# Designing a nanobody against a DUF4387 domain-containing protein

The target is a DUF4387 domain-containing protein: MKAKKLGELAKTIRSKNAGVNKITFDIIFRDRATYEAVKLSRAITRASMAALYGIGQERISDFVEYDPGLAIKFTIFRRAPSGSAGDGDIFGAQQYAPLLDVPVMLRTTHP

The starting nanobody, numbered sequentially along its chain, is: QVQLVESGGGLVQPGRSLRLSCAASGYDISLRLMAWYRQAPGKQRELVASITADGSTLYADSVKGRFTISRDNGKNTVYLQMNSLKPEDTAVYYCNVVGRGYWGQGTQVTVSS

A model of the two together, with the target as the first chain:
């Protein structure tokens, strides 16, 4: 079993503002096999995403494994409005960038 | 200046234990996703274990049941307890803040009779 980077496994990783107080992240997979394998790995959870962004779990307002879309989606509260001085170290133009390097432990398939 | 300093490596016989430490300075790791990686000569660097701020852990299958990642936020330090060591565990072990590009310089672990 080898770890792969989430950026190599996902079809699309993106972030968008959800009003002034929230940012939503979408992690979209190209096929169900990859989506299910990533879910089973537990690499992407409320706990791991909070830790990835250096925030408490209480700042994650939503976390959804959206099976029909082969996507994992989560939303975080900003402590300050989008673009404010207090927003700089997590919420720049490439807010999703830390997700690219998340290690995912894929289970070895049957021999 | 951010520094991650690994320590605790060495030469040990198969079946013995080692405890690795990763001390961070210039950066508070208490809320961060921390990981141990290892790299054997001629091999790609591979994930060994990761730990969230609340203590949730992931392990590579090759080390599961033998290695334990832990953290002490009061000391700004992450640990890797390595039991039942095998020759296949021989590698340089690196500490990493996932998603931030901060790496230690590594500590050598050699398991040989």
């Amino acid at each position: 079993m080898k770890a792969k980077k989430l950026g190599e496994l996902a079809k699309t990783i993106r972030s968008k503002n959800a009003g002034v107080n929230k940012i939503t992240f979408d992690i979209i997979f190209r096929d169900r096999a990859t989506y299910e394998a990533v879910k089973l790995s537990r690499a992407i959870t409320r706990a791991s995403m909070a830790a990835l962004y250096g925030i408490g779990q209480e700042r994650i307002s939503d976390f959804v494994e959206y099976d029909p879309g082969l996507a994992i989606k989560f939303t975080i509260f900003r402590r300050a409005p989008s673009g404010s001085a207090g927003d700089g170290d997590i919420f720049g133009a490439q807010q999703y960038a830390p997700l690219l390097d998340v290690p995912v432990m894929l289970r070895t398939t049957h021999p | 200046q951010v520094q991650l300093v690994e320590s605790g490596g060495g030469l040990v016989q198969p079946g013995r234990s080692l405890r690795l430490s990763c001390a961070a300075s210039g950066y508070d790791i208490s809320l961060r996703l921390m990981a141990w990686y290892r790299q054997a000569p001629g091999k790609q660097r591979e994930l060994v274990a990761s730990i969230t701020a609340d203590g949730s852990t992931l392990y590579a299958d090759s080390v599961k049941g033998r290695f334990t990642i832990s953290r002490d936020n009061g000391k700004n330090t992450v640990y890797l307890q390595m039991n039942s060591l095998k020759p296949e565990d021989t590698a340089v072990y690196y500490c990493n803040v996932v998603g931030r590009g901060y790496w230690g310089q590594g500590t050598q672990v050699t398991v040989s009779s």

Every structure and outcome described here is a computational prediction, not a measurement.

## CDR1 and CDR2 around target residues 47 to 57

The first design, L33S/D54V, is strongly disfavored by the calculation. In the starting nanobody, L33 of CDR1 lies against target A51 and L52, and its backbone forms a hydrogen bond with that of A51. Binder D54, in CDR2, hydrogen-bonds to target Q57. Serine gives up most of leucine's nonpolar surface, and a valine side chain cannot hydrogen-bond. The model finds no reliable placement for this variant, and either replacement could be responsible. The starting sequence remains the incumbent, the best design so far.

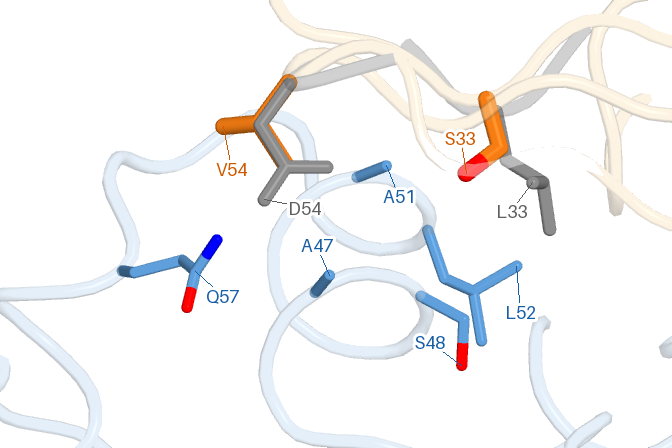
L33S/D54V is laid onto the earlier pose, with old side chains in gray, new ones in orange, and target A47, S48, A51, L52 and Q57 in blue. The close-ups each come from a single predicted structure, whose polar contacts are dashed; the description keeps to bonds found in a majority of the models.

With Y59->I in CDR2, the modelled interface improves. Tyrosine and isoleucine both only graze target M105, so the position's own contacts do not explain the gain. The neighboring binder residue A60 now rests against M105, which suggests that the smaller side chain lets this stretch settle differently. The design becomes the incumbent, and I59 is carried forward.

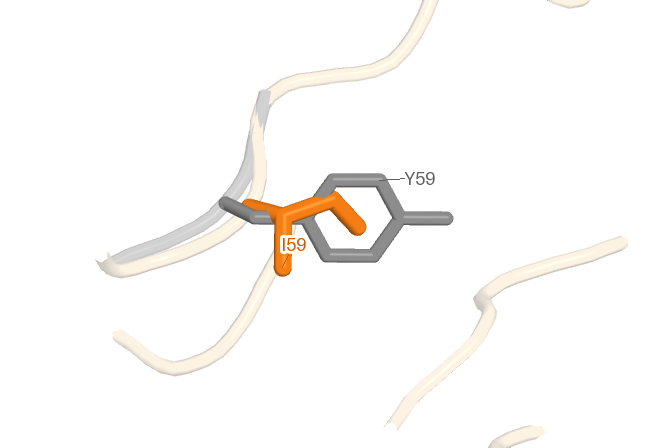
Y59->I is shown with no target residue close enough to be drawn.

T52->I, also in CDR2, is predicted to be very harmful. Threonine sits against A47 and S48 of a target helix, and isoleucine keeps both contacts while reaching target A51. Elsewhere, binder R32 gains a hydrogen bond to the target L52 backbone and binder L58 meets target M105. However, binder D54 loses its bond to target Q57, L58 leaves target R42, and binder A60 leaves M105. The larger side chain may shift CDR2 on the helix, costing more than the new contacts return.

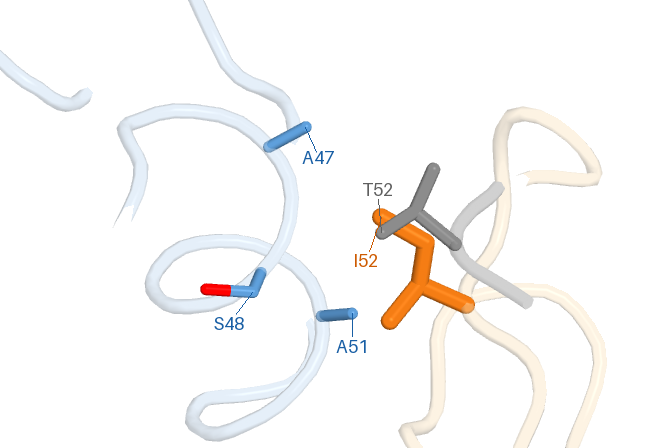
T52->I is shown beside target A47, S48 and A51.

## CDR1 and the end of the target helix

The pair L31->R/L33->M makes the nanobody far less likely to bind, by the model. In the incumbent, L31 of CDR1 covers target G54 and I55, in the loop after the helix, while L33 lies on the helix itself. The variant has no dependable pose from which to read contacts. Arginine brings a charge to a nonpolar contact and methionine exchanges a branched side chain for a flexible one, but their effects cannot be separated.

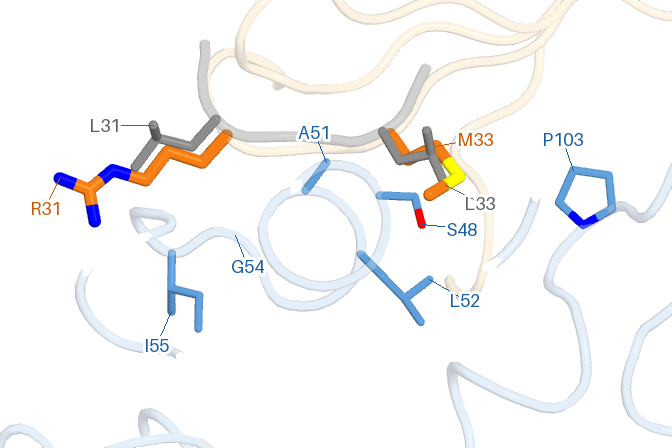
L31->R/L33->M is shown with target S48, A51, L52, G54, I55 and P103.

The modelled interface deteriorates with R32->V. This CDR1 arginine lies against target G54, whereas valine only brushes G54 and target A51. Glycine leaves the target backbone exposed, and a short, branched side chain probably covers it less well. Binder R100, in CDR3, gains hydrogen bonds to the backbone of target L52 and Y53, but these evidently do not compensate.

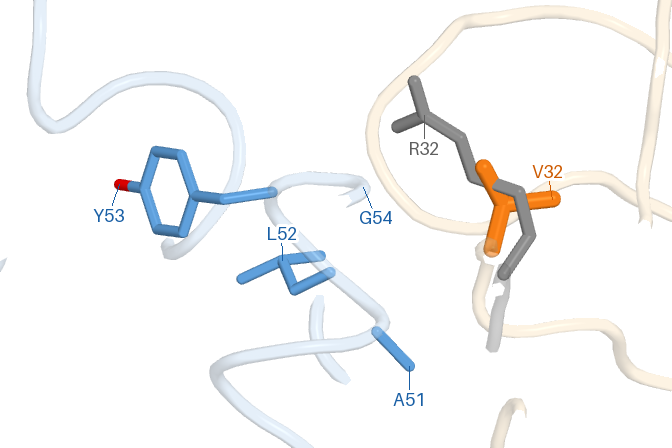
R32->V appears next to target A51, L52, Y53 and G54.

L31->M/L33->F is predicted to be highly deleterious. Both positions stay hydrophobic, yet the model no longer settles on a binding arrangement. The incumbent's leucines contact target A51, L52, G54 and I55, so shape may matter here as well as nonpolar character. A phenyl ring could be too bulky against the helix, although the methionine may also contribute.

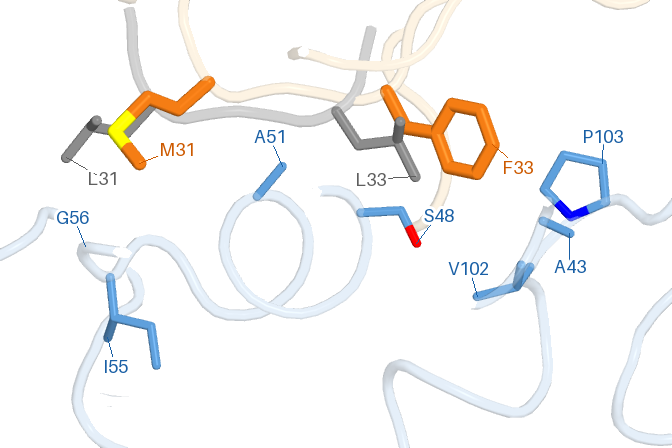
L31->M/L33->F is drawn with target residues including S48, A51, I55 and G56.

For R32->F/S56->T, the prediction is neutral. Phenylalanine lies against target G54 as arginine does, suggesting that this contact needs a broad surface more than a positive charge. In CDR2, S56 only skims target A47, and threonine has no consistent partner. Binder R100 again bonds to the target L52 backbone. With no net gain, neither replacement is kept.

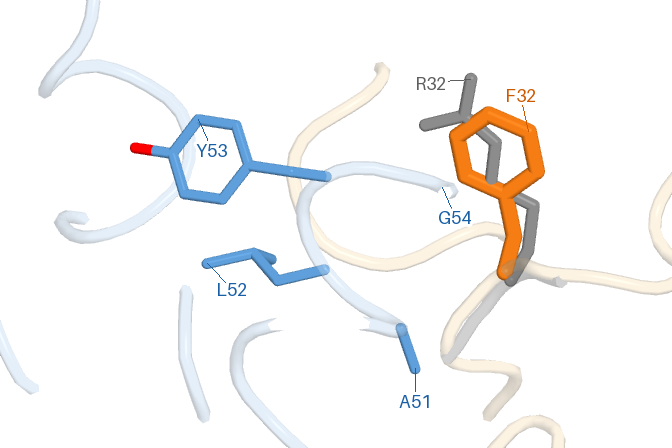
R32->F is shown with target A51, L52, Y53 and G54.

The calculation disfavors R32->Q. Arginine's firm contact with target G54 gives way to glancing contacts with target A51, L52 and G54. As with valine, binder R100 bonds to the backbone of target L52 and Y53 without rescuing the design. A reasonable inference is that position 32 needs a large side chain with a flat group, which arginine and phenylalanine both offer.

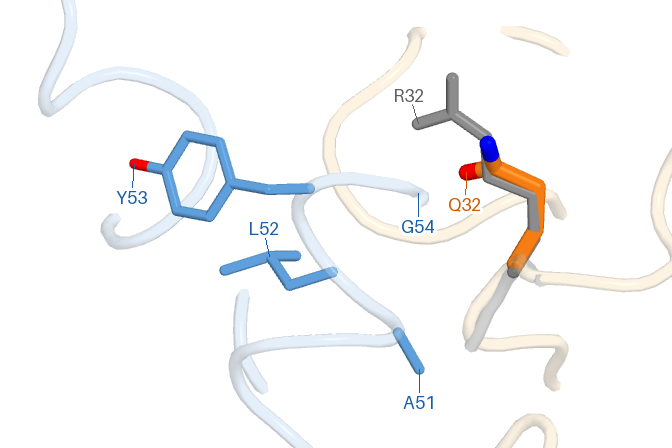
R32->Q is seen alongside target A51, L52, Y53 and G54.

## The CDRs near target L52 and residues 101 to 105

With L33->I/V98->N, the modelled interface deteriorates sharply. In the incumbent, V98 of CDR3 lightly touches target L52, D101, V102 and P103, a mostly nonpolar patch beside the helix that binder L33 contacts. No trustworthy pose emerges for the variant. Asparagine may be too polar for that patch, or isoleucine's branch next to the backbone may disturb the hydrogen bond to target A51.

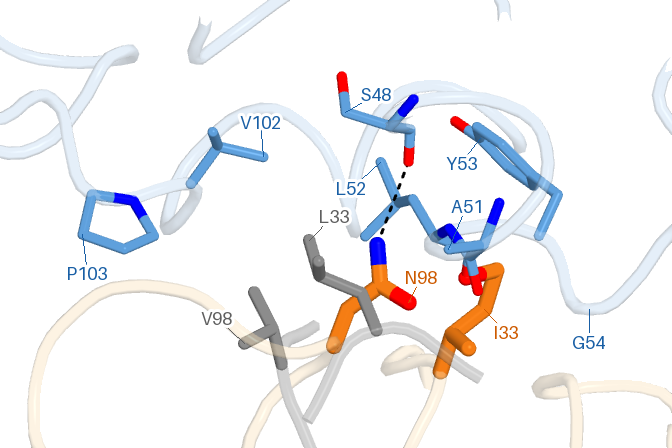
L33->I/V98->N is shown with target residues including A51, L52, V102 and P103.

By the model, L31->T/V98->Y is much less likely to bind than the incumbent. Threonine shortens the side chain lying on target G54 and I55, while tyrosine puts a large ring where valine makes only light contact. Light contact need not mean there is spare room, so crowding is plausible. The variant cannot be placed with confidence, however, and this design alone does not identify the cause.

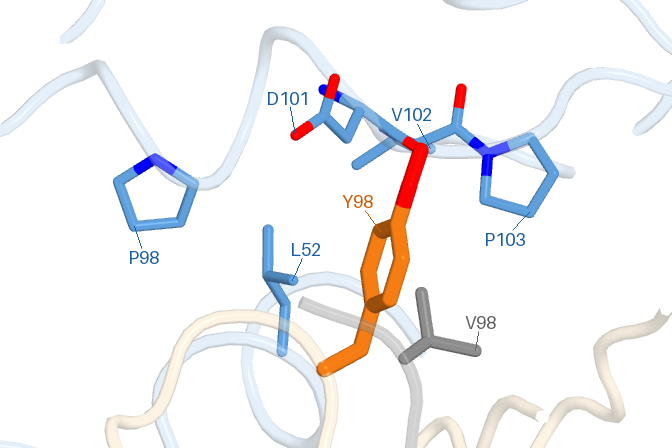
V98->Y is drawn among target L52, P98, D101, V102 and P103.

L33->F/I59->V is strongly disfavored by the calculation. Binder L33 has close contacts with target A51 and L52, whereas I59 hardly reaches target M105, and the variant yields no convincing complex. Both designs containing F33 behave this way, which casts suspicion on the ring, though neither tests it alone. The incumbent still carries only Y59->I.

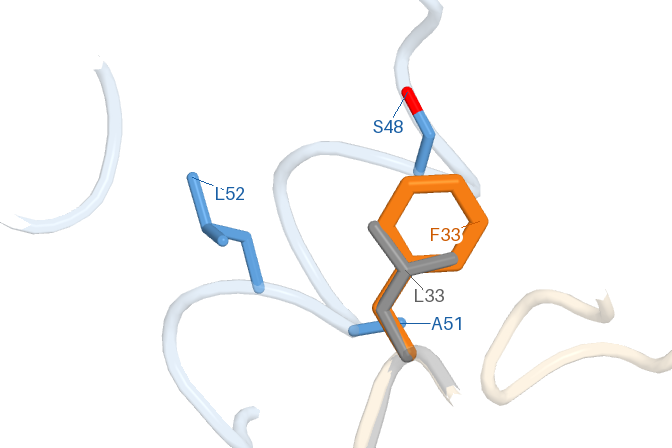
L33->F is laid onto the earlier pose beside target S48, A51 and L52.

## CDR1 and CDR2 along the target backbone

R32->Y/L58->Q is predicted to be beneficial. Tyrosine preserves the contact with target G54, consistent with a preference for large, flat side chains. In CDR2, L58 rests on target R42 and A43, while glutamine hydrogen-bonds to the backbone of target S41 and R42 and lies against target M105. An amide can satisfy exposed backbone groups in a way leucine cannot.

Binder R100 also gains a bond to the target L52 backbone, while binder L33 loses its contact with L52 and binder A60 its contact with M105. The glutamine bonds are an attractive explanation, but neither replacement is isolated. Both join I59 in the new incumbent.

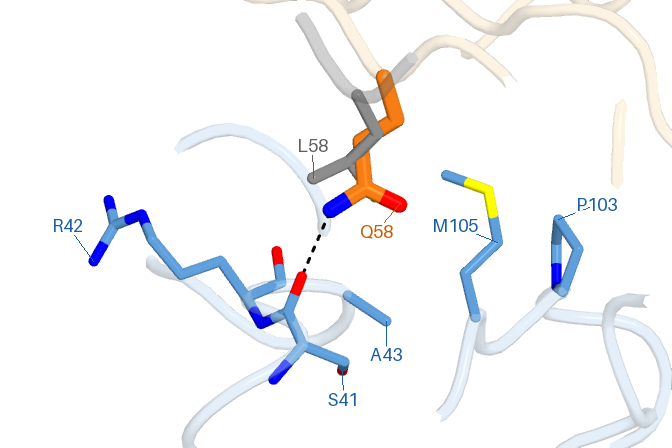
R32->Y/L58->Q is shown in a view containing target S41, R42, A43, P103 and M105.

On this background, L31->T is predicted to be harmless, with no advantage. Leucine now contacts target G54, and threonine keeps that contact while adding a hydrogen bond to its backbone. Binder L33 also regains target L52. The new bond may merely repay the cost of removing water from the hydroxyl, and the replacement is not kept. Its tolerance points toward Y98 as the problem in L31->T/V98->Y, although the background differs.

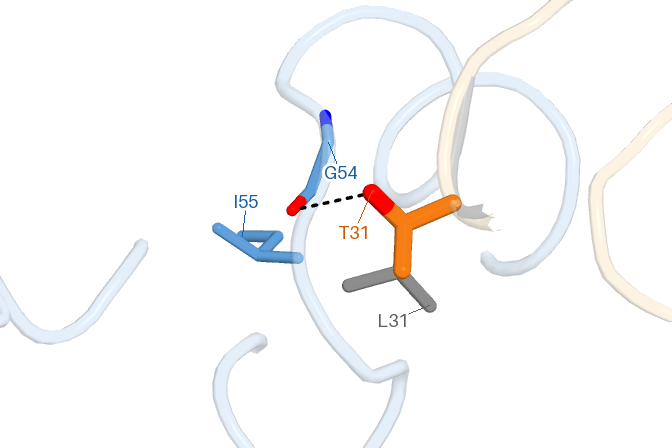
L31->T appears beside target G54 and I55.

The modelled interface is about as good with A53->G as without it. Either residue at this CDR2 position only grazes target A51, so the methyl group seems to contribute little. Binder L33 picks up target L52 and binder T52 picks up A51, but these additions bring no overall benefit. The incumbent keeps its alanine.

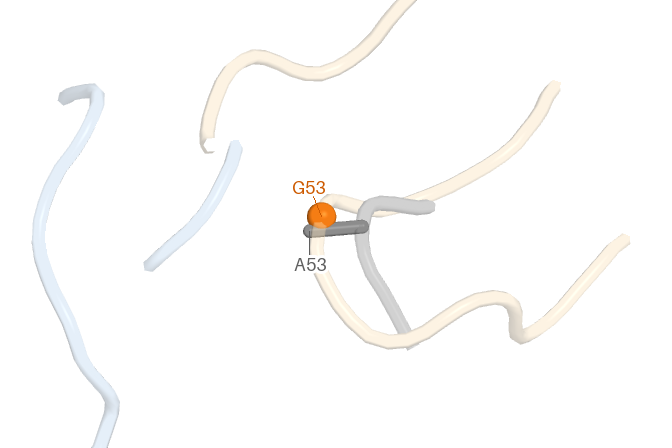
A53->G is shown without target residues, none being near enough to draw.

L31->F is predicted to be harmful. Phenylalanine lies against target G54 just as leucine does, and the contacts do not explain the decline. Since the smaller threonine is tolerated, a rigid ring may simply be harder to accommodate against this loop.

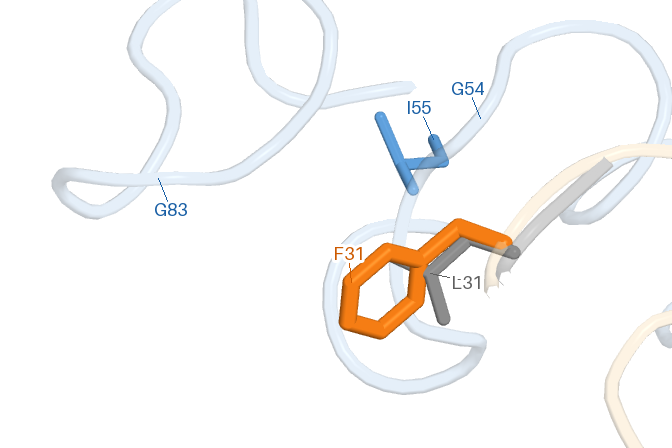
L31->F is drawn with target G54, I55 and G83.

## The edge formed by target G54 and Q57

The calculation heavily disfavors L31->W/D54->R. The incumbent touches target G54 through L31 and bonds to target Q57 through D54, but the variant has no reliable pose. Tryptophan is larger still than the disfavored phenylalanine, and arginine replaces a short acidic side chain with a long basic one. Either could disrupt this edge.

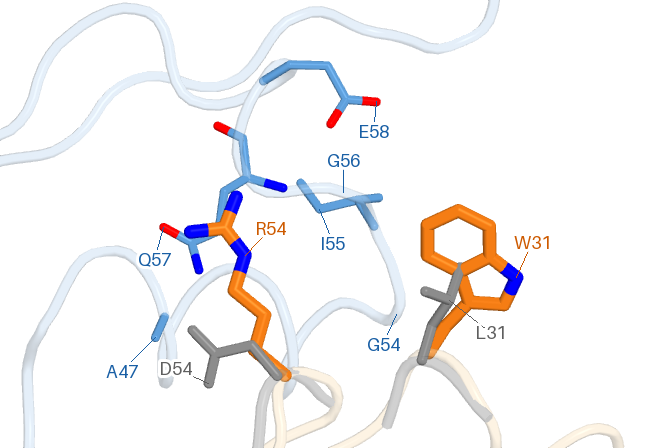
L31->W/D54->R is laid onto the earlier pose with target A47, G54, I55, G56, Q57 and E58.

D54->N leaves the nanobody less likely to bind, by the model. Asparagine is nearly the same size as aspartate, yet the hydrogen bond to target Q57 is lost, leaving faint contacts with Q57 and target A47. Binder T52 gains target A51 without making up the difference. The carboxylate, a stronger hydrogen-bond acceptor than the amide, probably suits Q57 better, and D54 stays.

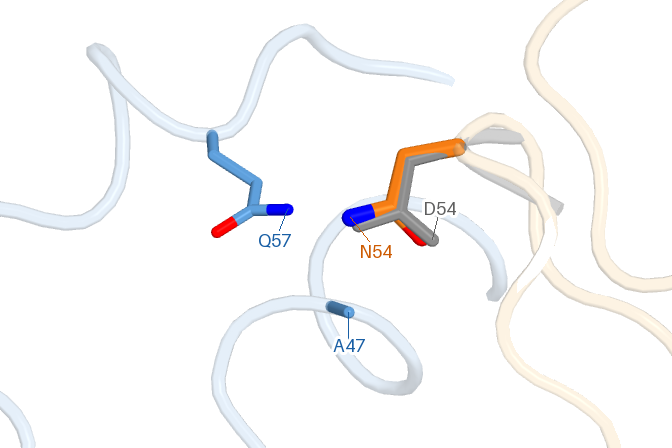
D54->N is shown next to target A47 and Q57.

## The interface as a whole

The best design carries R32->Y/L58->Q/Y59->I. It is strongly favored over the starting nanobody by the calculation, and its interface is predicted with confidence.

Its sequence is: QVQLVESGGGLVQPGRSLRLSCAASGYDISLYLMAWYRQAPGKQRELVASITADGSTQIADSVKGRFTISRDNGKNTVYLQMNSLKPEDTAVYYCNVVGRGYWGQGTQVTVSS

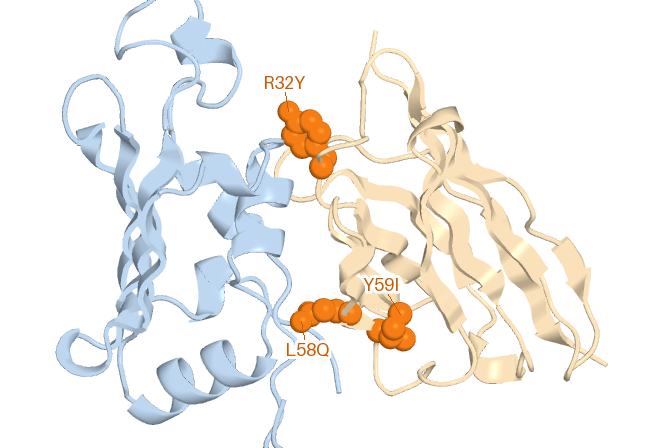
The whole complex is shown with the target in pale blue, the binder in pale orange, and the side chains from R32->Y/L58->Q/Y59->I as orange spheres.

The predictions favor a binder that fits closely over the small residues of the target helix. Binder T52 lies on target A47 and S48, and binder L33 lies on target A51 with a backbone hydrogen bond. Threonine is much preferred to isoleucine at position 52. Leucine is the safest choice at 33, although every replacement there is tested alongside another. Over target G54, the model prefers leucine or threonine at binder position 31 and a large, flat side chain at 32, such as tyrosine, arginine or phenylalanine.

Around this center, the favored polar contacts run from binder D54 to target Q57, from binder Q58 to the backbone of target S41 and R42, and from binder R100 to the backbone of target L52. Isoleucine is preferred to tyrosine at binder position 59 despite little direct contact. In the framework, L47 rests on target A3, P103 and M105, and D61 forms a salt bridge with target R107, which also lies near the like-charged binder K64. These framework positions remain untested.

The predictions argue against aromatic bulk at binder position 31, valine or glutamine at 32, and loss of the carboxylate at 54, and less certainly against asparagine or tyrosine at 98. They also discourage adding contacts at the expense of the existing ones with target G54 and Q57.